# Mutations at a nanobody interface with a PRC-barrel protein

The target was a PRC-barrel domain-containing protein from Actinomycetota.

Target sequence (possibly one domain of the protein): MWGRSASEVLSLPVRLHGIQLGRPVEALLDPASDRLLGFEIVCGDGARRFLPFAVARLGTDEIALDSALALIDERDVGYYRRRSRTLAEAGYEDPWIDDDGGVHEALSAA

Starting nanobody (both chains numbered sequentially): QVQLVESGGGLVQAGGSLRLSCAASGSISSLAIIGWYRQAPGKQRELVAAIKPLDPLRYADSVKGRFTLSRDNAKNTVYLQMNSLKPEDTAVYYCNVLARREYWGQGTQVTVSS

A model of the two together, with the target as the first chain:
Amino acid sequence: MWGRSASEVLSLPVRLHGIQLGRPVEALLDPASDRLLGFEIVCGDGARRFLPFAVARLGTDEIALDSALALIDERDVGYYRRRSRTLAEAGYEDPWIDDDGGVHEALSAA
Amino acid sequence: QVQLVESGGGLVQAGGSLRLSCAASGSISSLAIIGWYRQAPGKQRELVAAIKPLDPLRYADSVKGRFTLSRDNAKNTVYLQMNSLKPEDTAVYYCNVLARREYWGQGTQVTVSS
């Protein structure tokens, strides 16, 4: 498979060098193209942060980061929310996310 | 693989200006985080200025109003214009690109004399 199911991706922990920093609670899409901009993450301190897709790696068991700077602070999450729509709002049935951030219906990927 | 080459450092008198350049070996995504960090002897590396995804600029409080970060996408180059330099700005300045992997330049020395 070229991609991963969105529900699987949203169940993965976000880790920096093996240390869990948080977990995704939402995927945020570019409203014009429906490409993945990134994830809204809930972190251990309870804060919500934005993880850009371009700075993350989807691994088998984790969403991996090279730096804590990849997690954009709660103060700026609204900037990205106002410029996106959520995967849930997009209305996909069983969507898949490919390596380049494309979002697909499961039926079109079969 | 991205390689980063910094230039533009040097010795300057207090109140002077320098422009640092960071040339990347390839295209840098608009969704990458690109920035300048600095490290003085005996201190931890600190953020100076960064471009965040979709191009919001962020500056350390100590440099706001004096430093300006910009990019030239056609040249794959990021600039840090440093004005009104102070001796406290003396440090090695590092270019950083955070994409799928984190890349650092080798650093360029900035020395501000009184």

All structures and effects on binding described here were predicted by computation, and none was measured.

## 1. Position 52

The first candidate changed K to F at position 52, in CDR2, where lysine only grazed the target's D76 and Y80. Relative to the starting design, this was predicted to be highly beneficial, and it was carried forward. F52 packed against the target's L69 and I72, and the binder's I33 and L54 gained contacts with target L69 and L37 respectively, although some contacts elsewhere were lost. An aromatic ring probably covered this hydrophobic patch better than a charged side chain could.

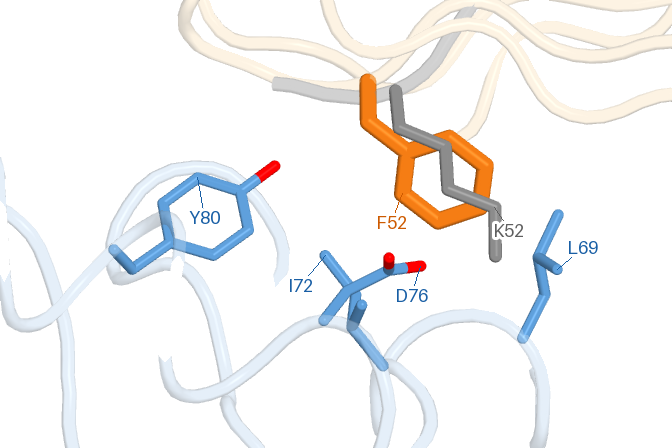
K to F at position 52, with the old side chain in gray, the new one in orange and target residues L69, I72, D76 and Y80 in blue. Dashes in these pictures mark polar contacts in a single prediction; the discussion ignores those that don't recur across predictions.

## 2. Position 98

In CDR3, L was changed to Y at position 98. The leucine lay against the target's V55, S67, L69 and A70. Compared with the best design so far, the mutation was predicted to be severely damaging and was discarded. No reliable model of the complex emerged, but tyrosine may have been too large for this mostly nonpolar site.

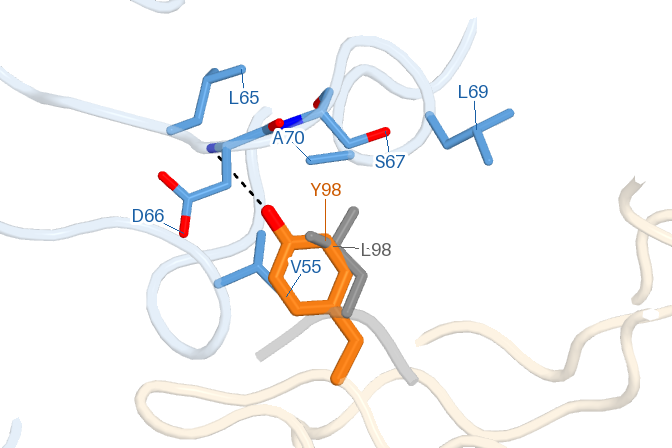
L to Y at position 98, with target V55, D66, S67, L69 and A70.

## 3. Position 98

The next candidate changed L to I at position 98, placing an isomer at the site lined by target V55, S67, L69 and A70. It was predicted to be harmful, and leucine stayed. I98 no longer reached S67, and the binder's I33 and F52 lost target L69, although its Y37 gained that contact. Branching closer to the backbone may have fitted the site less well.

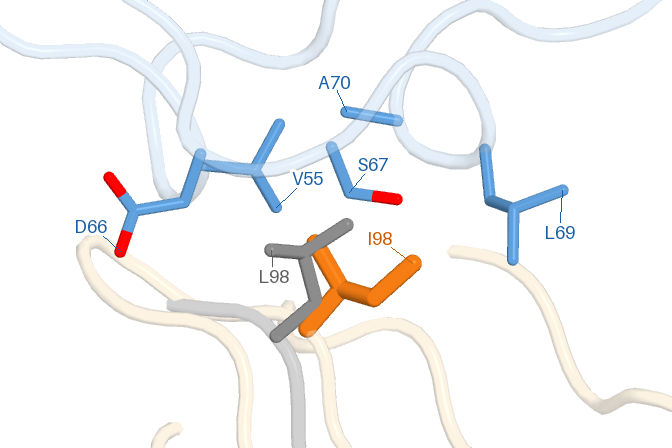
L to I at position 98, beside target V55, S67, L69 and A70.

## 4. Position 101

R was changed to E at position 101, in CDR3. The arginine rested against the target's R57 despite their like charges. Reversing the charge was predicted to be strongly deleterious and was not adopted. The binder could not be placed with confidence. Glutamate might have paired with R57, but it may instead have been repelled by target D66, the arginine's salt-bridge partner in the starting model.

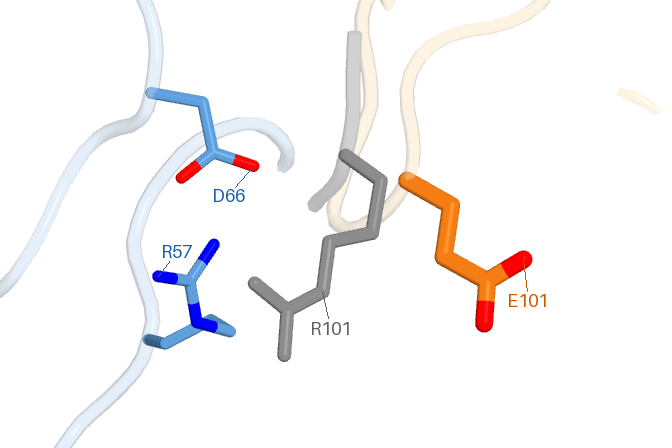
R to E at position 101, with target R57 and D66.

## 5. Positions 55 and 100

This candidate combined D to G at position 55, in CDR2, with R to K at position 100, in CDR3. The aspartate scarcely touched target Y79. The arginine hydrogen-bonded to the backbone of target F53, A54 and A56, bonded to R57 through its own backbone, and packed against F53, A54 and R57.

Together the mutations were predicted to be helpful, and both were kept. G55 remained marginal to the interface, while K100 preserved the hydrogen bonds and lost the packing against F53. These contacts did not explain the gain, and neither mutation could be credited alone.

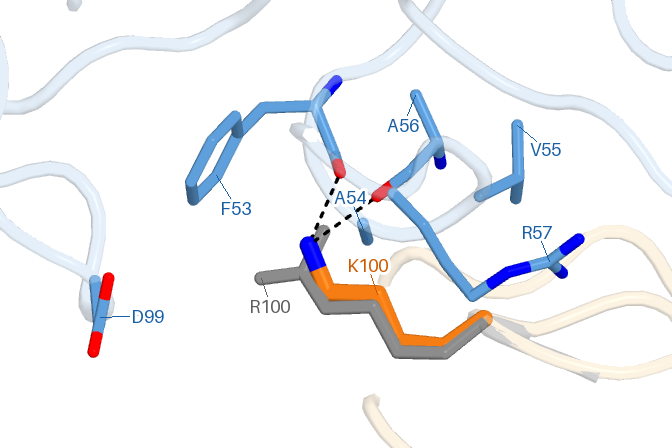
R to K at position 100, with the target loop from F53 to R57.

## 6. Position 101

R was changed to W at position 101. In the best design so far, this arginine lay against target R57 and formed a salt bridge with D66. The prediction was that tryptophan would be damaging, so arginine remained. W101 still touched R57 but could not form the salt bridge, and the binder's K100 lost its packing against target A54 and R57. Taken with the glutamate result, this suggested that positive charge near D66 mattered more than relieving repulsion from R57.

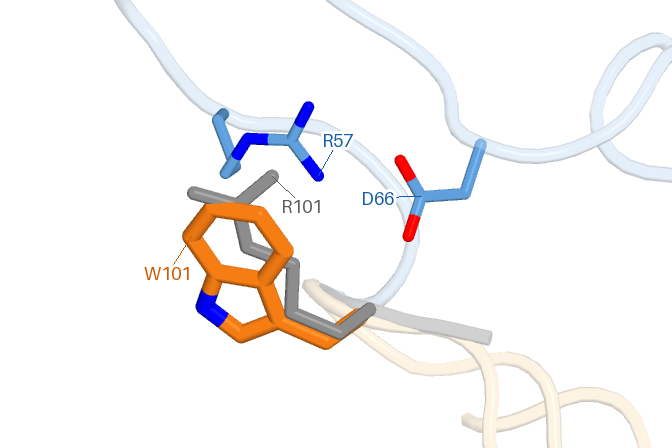
R to W at position 101, near target R57 and D66.

## 7. Position 100

K to W at position 100 replaced the lysine that hydrogen-bonded along the target loop at F53, A54, A56 and R57. The mutation was predicted to be very harmful and was dropped. The modelled arrangement was too uncertain to interpret. A rigid indole probably could not reach the loop's backbone oxygens as the flexible, positively charged lysine and arginine had.

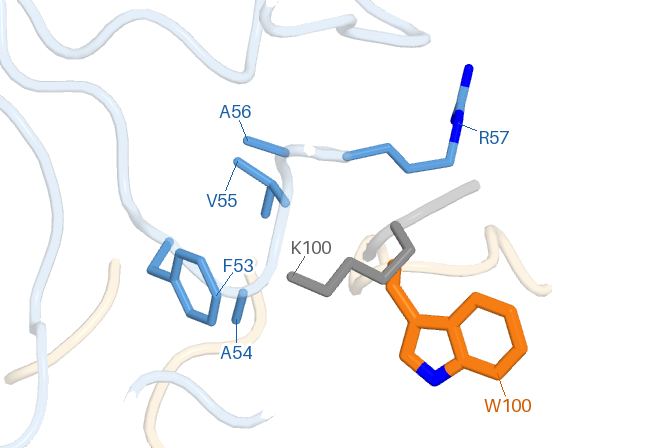
K to W at position 100, with target F53, A54, V55, A56 and R57.

## 8. Position 98

L was changed to E at position 98, where leucine contacted target V55, S67, L69 and A70. A strongly deleterious effect was predicted, and the candidate was set aside. It yielded no dependable binding geometry. Burying a carboxylate among mainly nonpolar groups, close to the acidic target residue D66, would probably be costly.

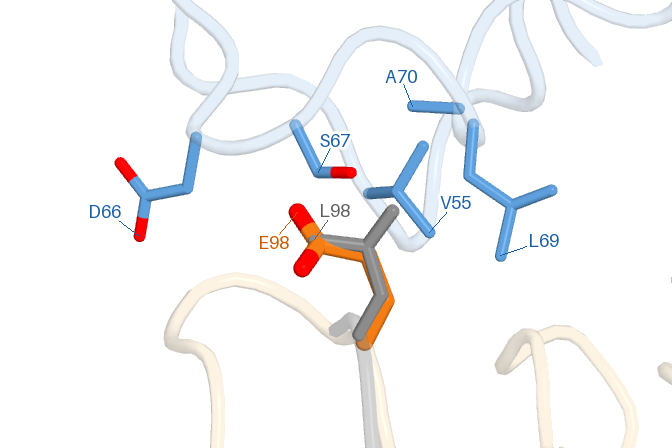
L to E at position 98, among target V55, D66, S67, L69 and A70.

## 9. Position 98

L to I at position 98 was tested again, now with G55 and K100 in the binder. Leucine still met target V55, S67, L69 and A70. The mutation was again predicted to be harmful and was rejected. This time I98 retained all of those partners, but the salt bridge between binder R101 and target D66 disappeared. Different contacts were lost in the two isoleucine candidates, so a subtle mismatch in shape seemed likelier than any single missing interaction.

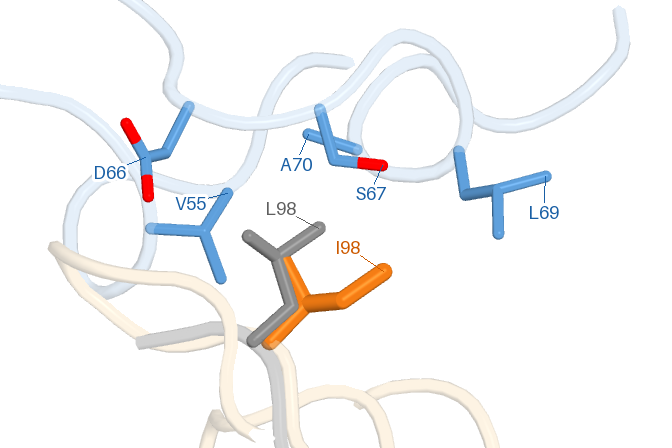
L to I at position 98, with target V55, D66, S67, L69 and A70.

## 10. Positions 50 and 98

A to V at position 50, in CDR2, was paired with L to F at position 98. The alanine had no stable contact with the target, whereas the leucine sat against V55, S67, L69 and A70. The pair was predicted to be severely damaging, and neither mutation was retained. No trustworthy complex was obtained. Crowding by phenylalanine would agree with the earlier tyrosine result, but valine could also have contributed.

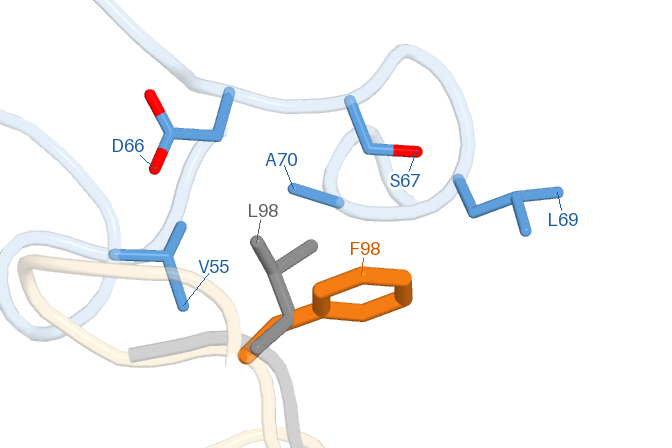
L to F at position 98, alongside target V55, S67, L69 and A70.

## 11. Position 56

In CDR2, P was changed to L at position 56, where proline touched the target's helical residues Y79 and Y80. This was predicted to be advantageous, and the candidate became the best design so far. L56 kept both tyrosines and also reached D76, while the binder's L54 gained contact with target R83. The longer aliphatic side chain probably covered more of the helix, and removing proline may have let the binder's loop adjust.

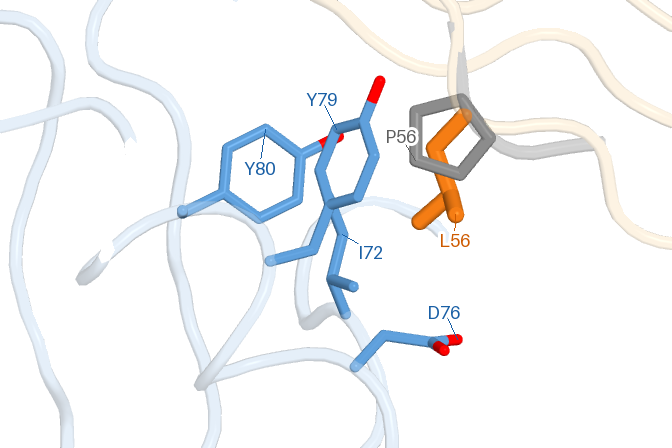
L replacing P at position 56, with target I72, D76, Y79 and Y80.

## 12. Position 54

L was changed to F at position 54, also in CDR2. The leucine packed against target L37, Y80 and R83, and its backbone hydrogen-bonded to Y79. The exchange was predicted to be neutral, so leucine was left in place. F54 preserved these interactions and added packing against Y79. The site apparently had room for a ring but gained little from it.

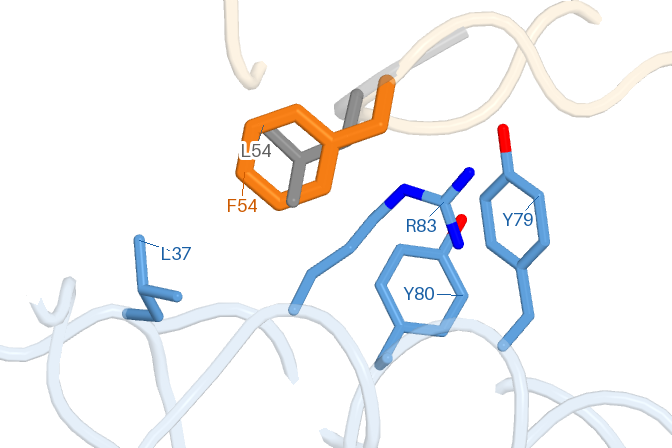
L to F at position 54, with target L37, Y79, Y80 and R83.

## 13. Positions 52 and 98

This candidate changed F to W at position 52 and L to Y at position 98. The phenylalanine covered target L69 and I72, and the leucine met V55, S67, L69 and A70. The combination was predicted to be highly deleterious and was abandoned.

W52 retained only I72. Y98 formed hydrogen bonds to the backbone of target D66 and S67, but it lost L69, as did the binder's I33. The new polar contacts probably could not compensate for uncovering L69. Tyrosine had already been predicted to be very harmful alone, so the effect of tryptophan remained unresolved.

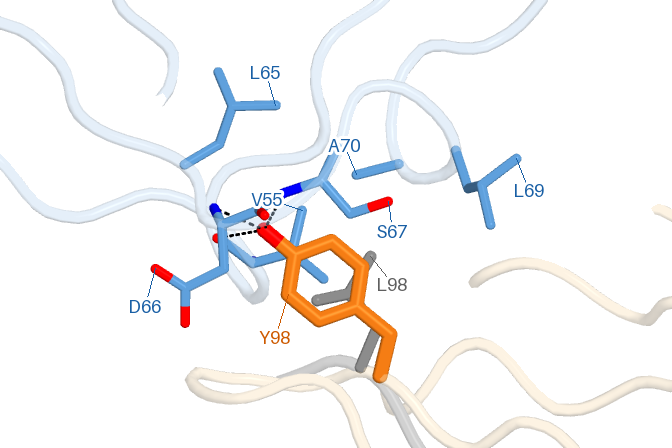
L to Y at position 98, with target V55, L65, D66, S67, L69 and A70.

## 14. Position 52

F to N at position 52 removed the ring that lay over target L69 and I72. It was predicted to be strongly damaging, and phenylalanine was retained. The binder's placement became uncertain. Like the original lysine, a small polar amide was probably ill suited to covering these aliphatic residues.

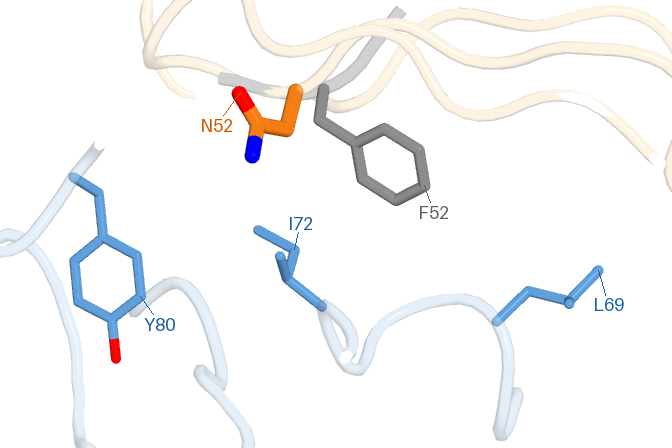
F to N at position 52, near target L69, I72 and Y80.

## 15. Positions 31 and 54

L was changed to R at both position 31, in CDR1, and position 54. L31 only brushed target A54 and V55, while L54 contacted L37, Y80 and R83 and made a backbone hydrogen bond to Y79. The double mutation was predicted to be harmful and went no further.

R31 packed against target A54 but approached the positively charged R35. R54 formed a salt bridge with target D30 but lost R83. Repulsion or poorer packing may have outweighed the new ion pair, though the two mutations were not tested separately.

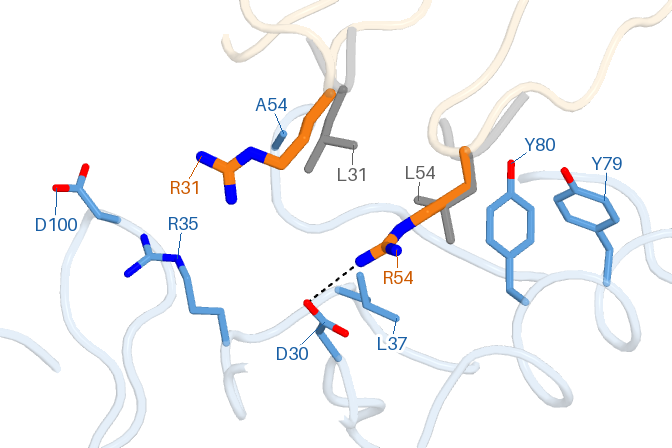
L to R at positions 31 and 54, with target D30, R35, L37, A54, Y79 and Y80.

## 16. Position 32

A was changed to Y at position 32, in CDR1, where alanine made only glancing contact with target V55. The mutation was predicted to be beneficial and was incorporated. Y32 rested against target A54, while the binder's L98 lost V55 and its K100 stopped packing against A54. The ring may have covered the edge of this loop more fully, although the mixed contact changes gave only a partial explanation.

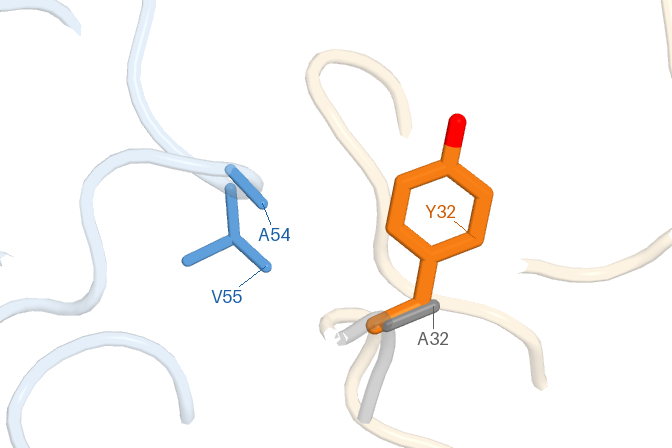
A to Y at position 32, beside target A54 and V55.

## 17. Position 56

L to F at position 56 replaced the leucine spanning target D76, Y79 and Y80. Phenylalanine was predicted to be deleterious and was not kept. F56 touched D76 and Y79 but lost Y80, which both proline and leucine had reached. A flat ring probably followed this helical surface less well than leucine did.

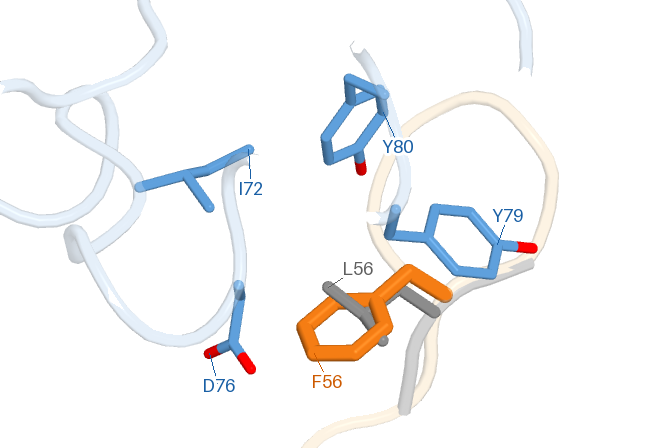
L to F at position 56, with target I72, D76, Y79 and Y80.

## The resulting design and the target's preferences

The best design overall was candidate 16, which carried A to Y at position 32, K to F at 52, D to G at 55, P to L at 56 and R to K at 100. Its interface was modelled with confidence, and it was predicted to bind far better than the starting nanobody.

Final sequence: QVQLVESGGGLVQAGGSLRLSCAASGSISSLYIIGWYRQAPGKQRELVAAIFPLGLLRYADSVKGRFTLSRDNAKNTVYLQMNSLKPEDTAVYYCNVLAKREYWGQGTQVTVSS

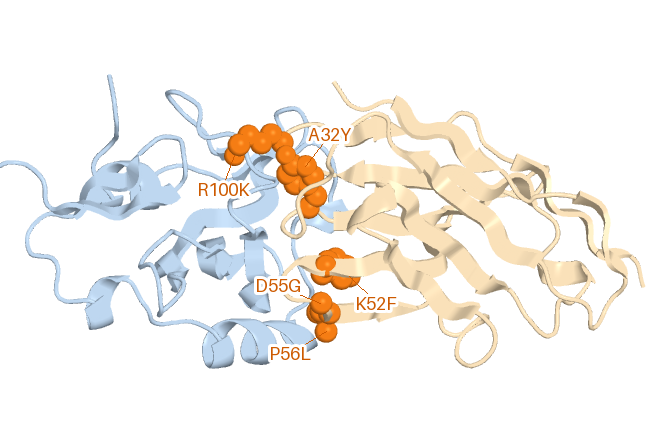
The final complex, with the target in pale blue, the binder in pale orange and the side chains that differ from the start as orange spheres.

The predictions favored close hydrophobic coverage of the target around L69, A70 and I72, supplied by phenylalanine at binder position 52 and leucine at 98. Along the target's D76 to R83 helical surface, they favored leucine at binder position 56 and accepted leucine or phenylalanine at 54. The binder's R58 made a salt bridge with D76 there, but was never varied. The target loop from F53 to R57 was best served by tyrosine at binder position 32 and a flexible, positive hydrogen-bond donor at 100. Arginine was preferred at binder position 101, although its salt bridge with target D66 was absent from the final model.

On the binder, the predictions argued against lysine or asparagine at 52, phenylalanine at 56, paired arginines at 31 and 54, tryptophan at 100, and glutamate or tryptophan at 101. Position 98 appeared especially selective: every candidate with an aromatic, acidic or even isomeric replacement for its leucine was predicted to bind less well.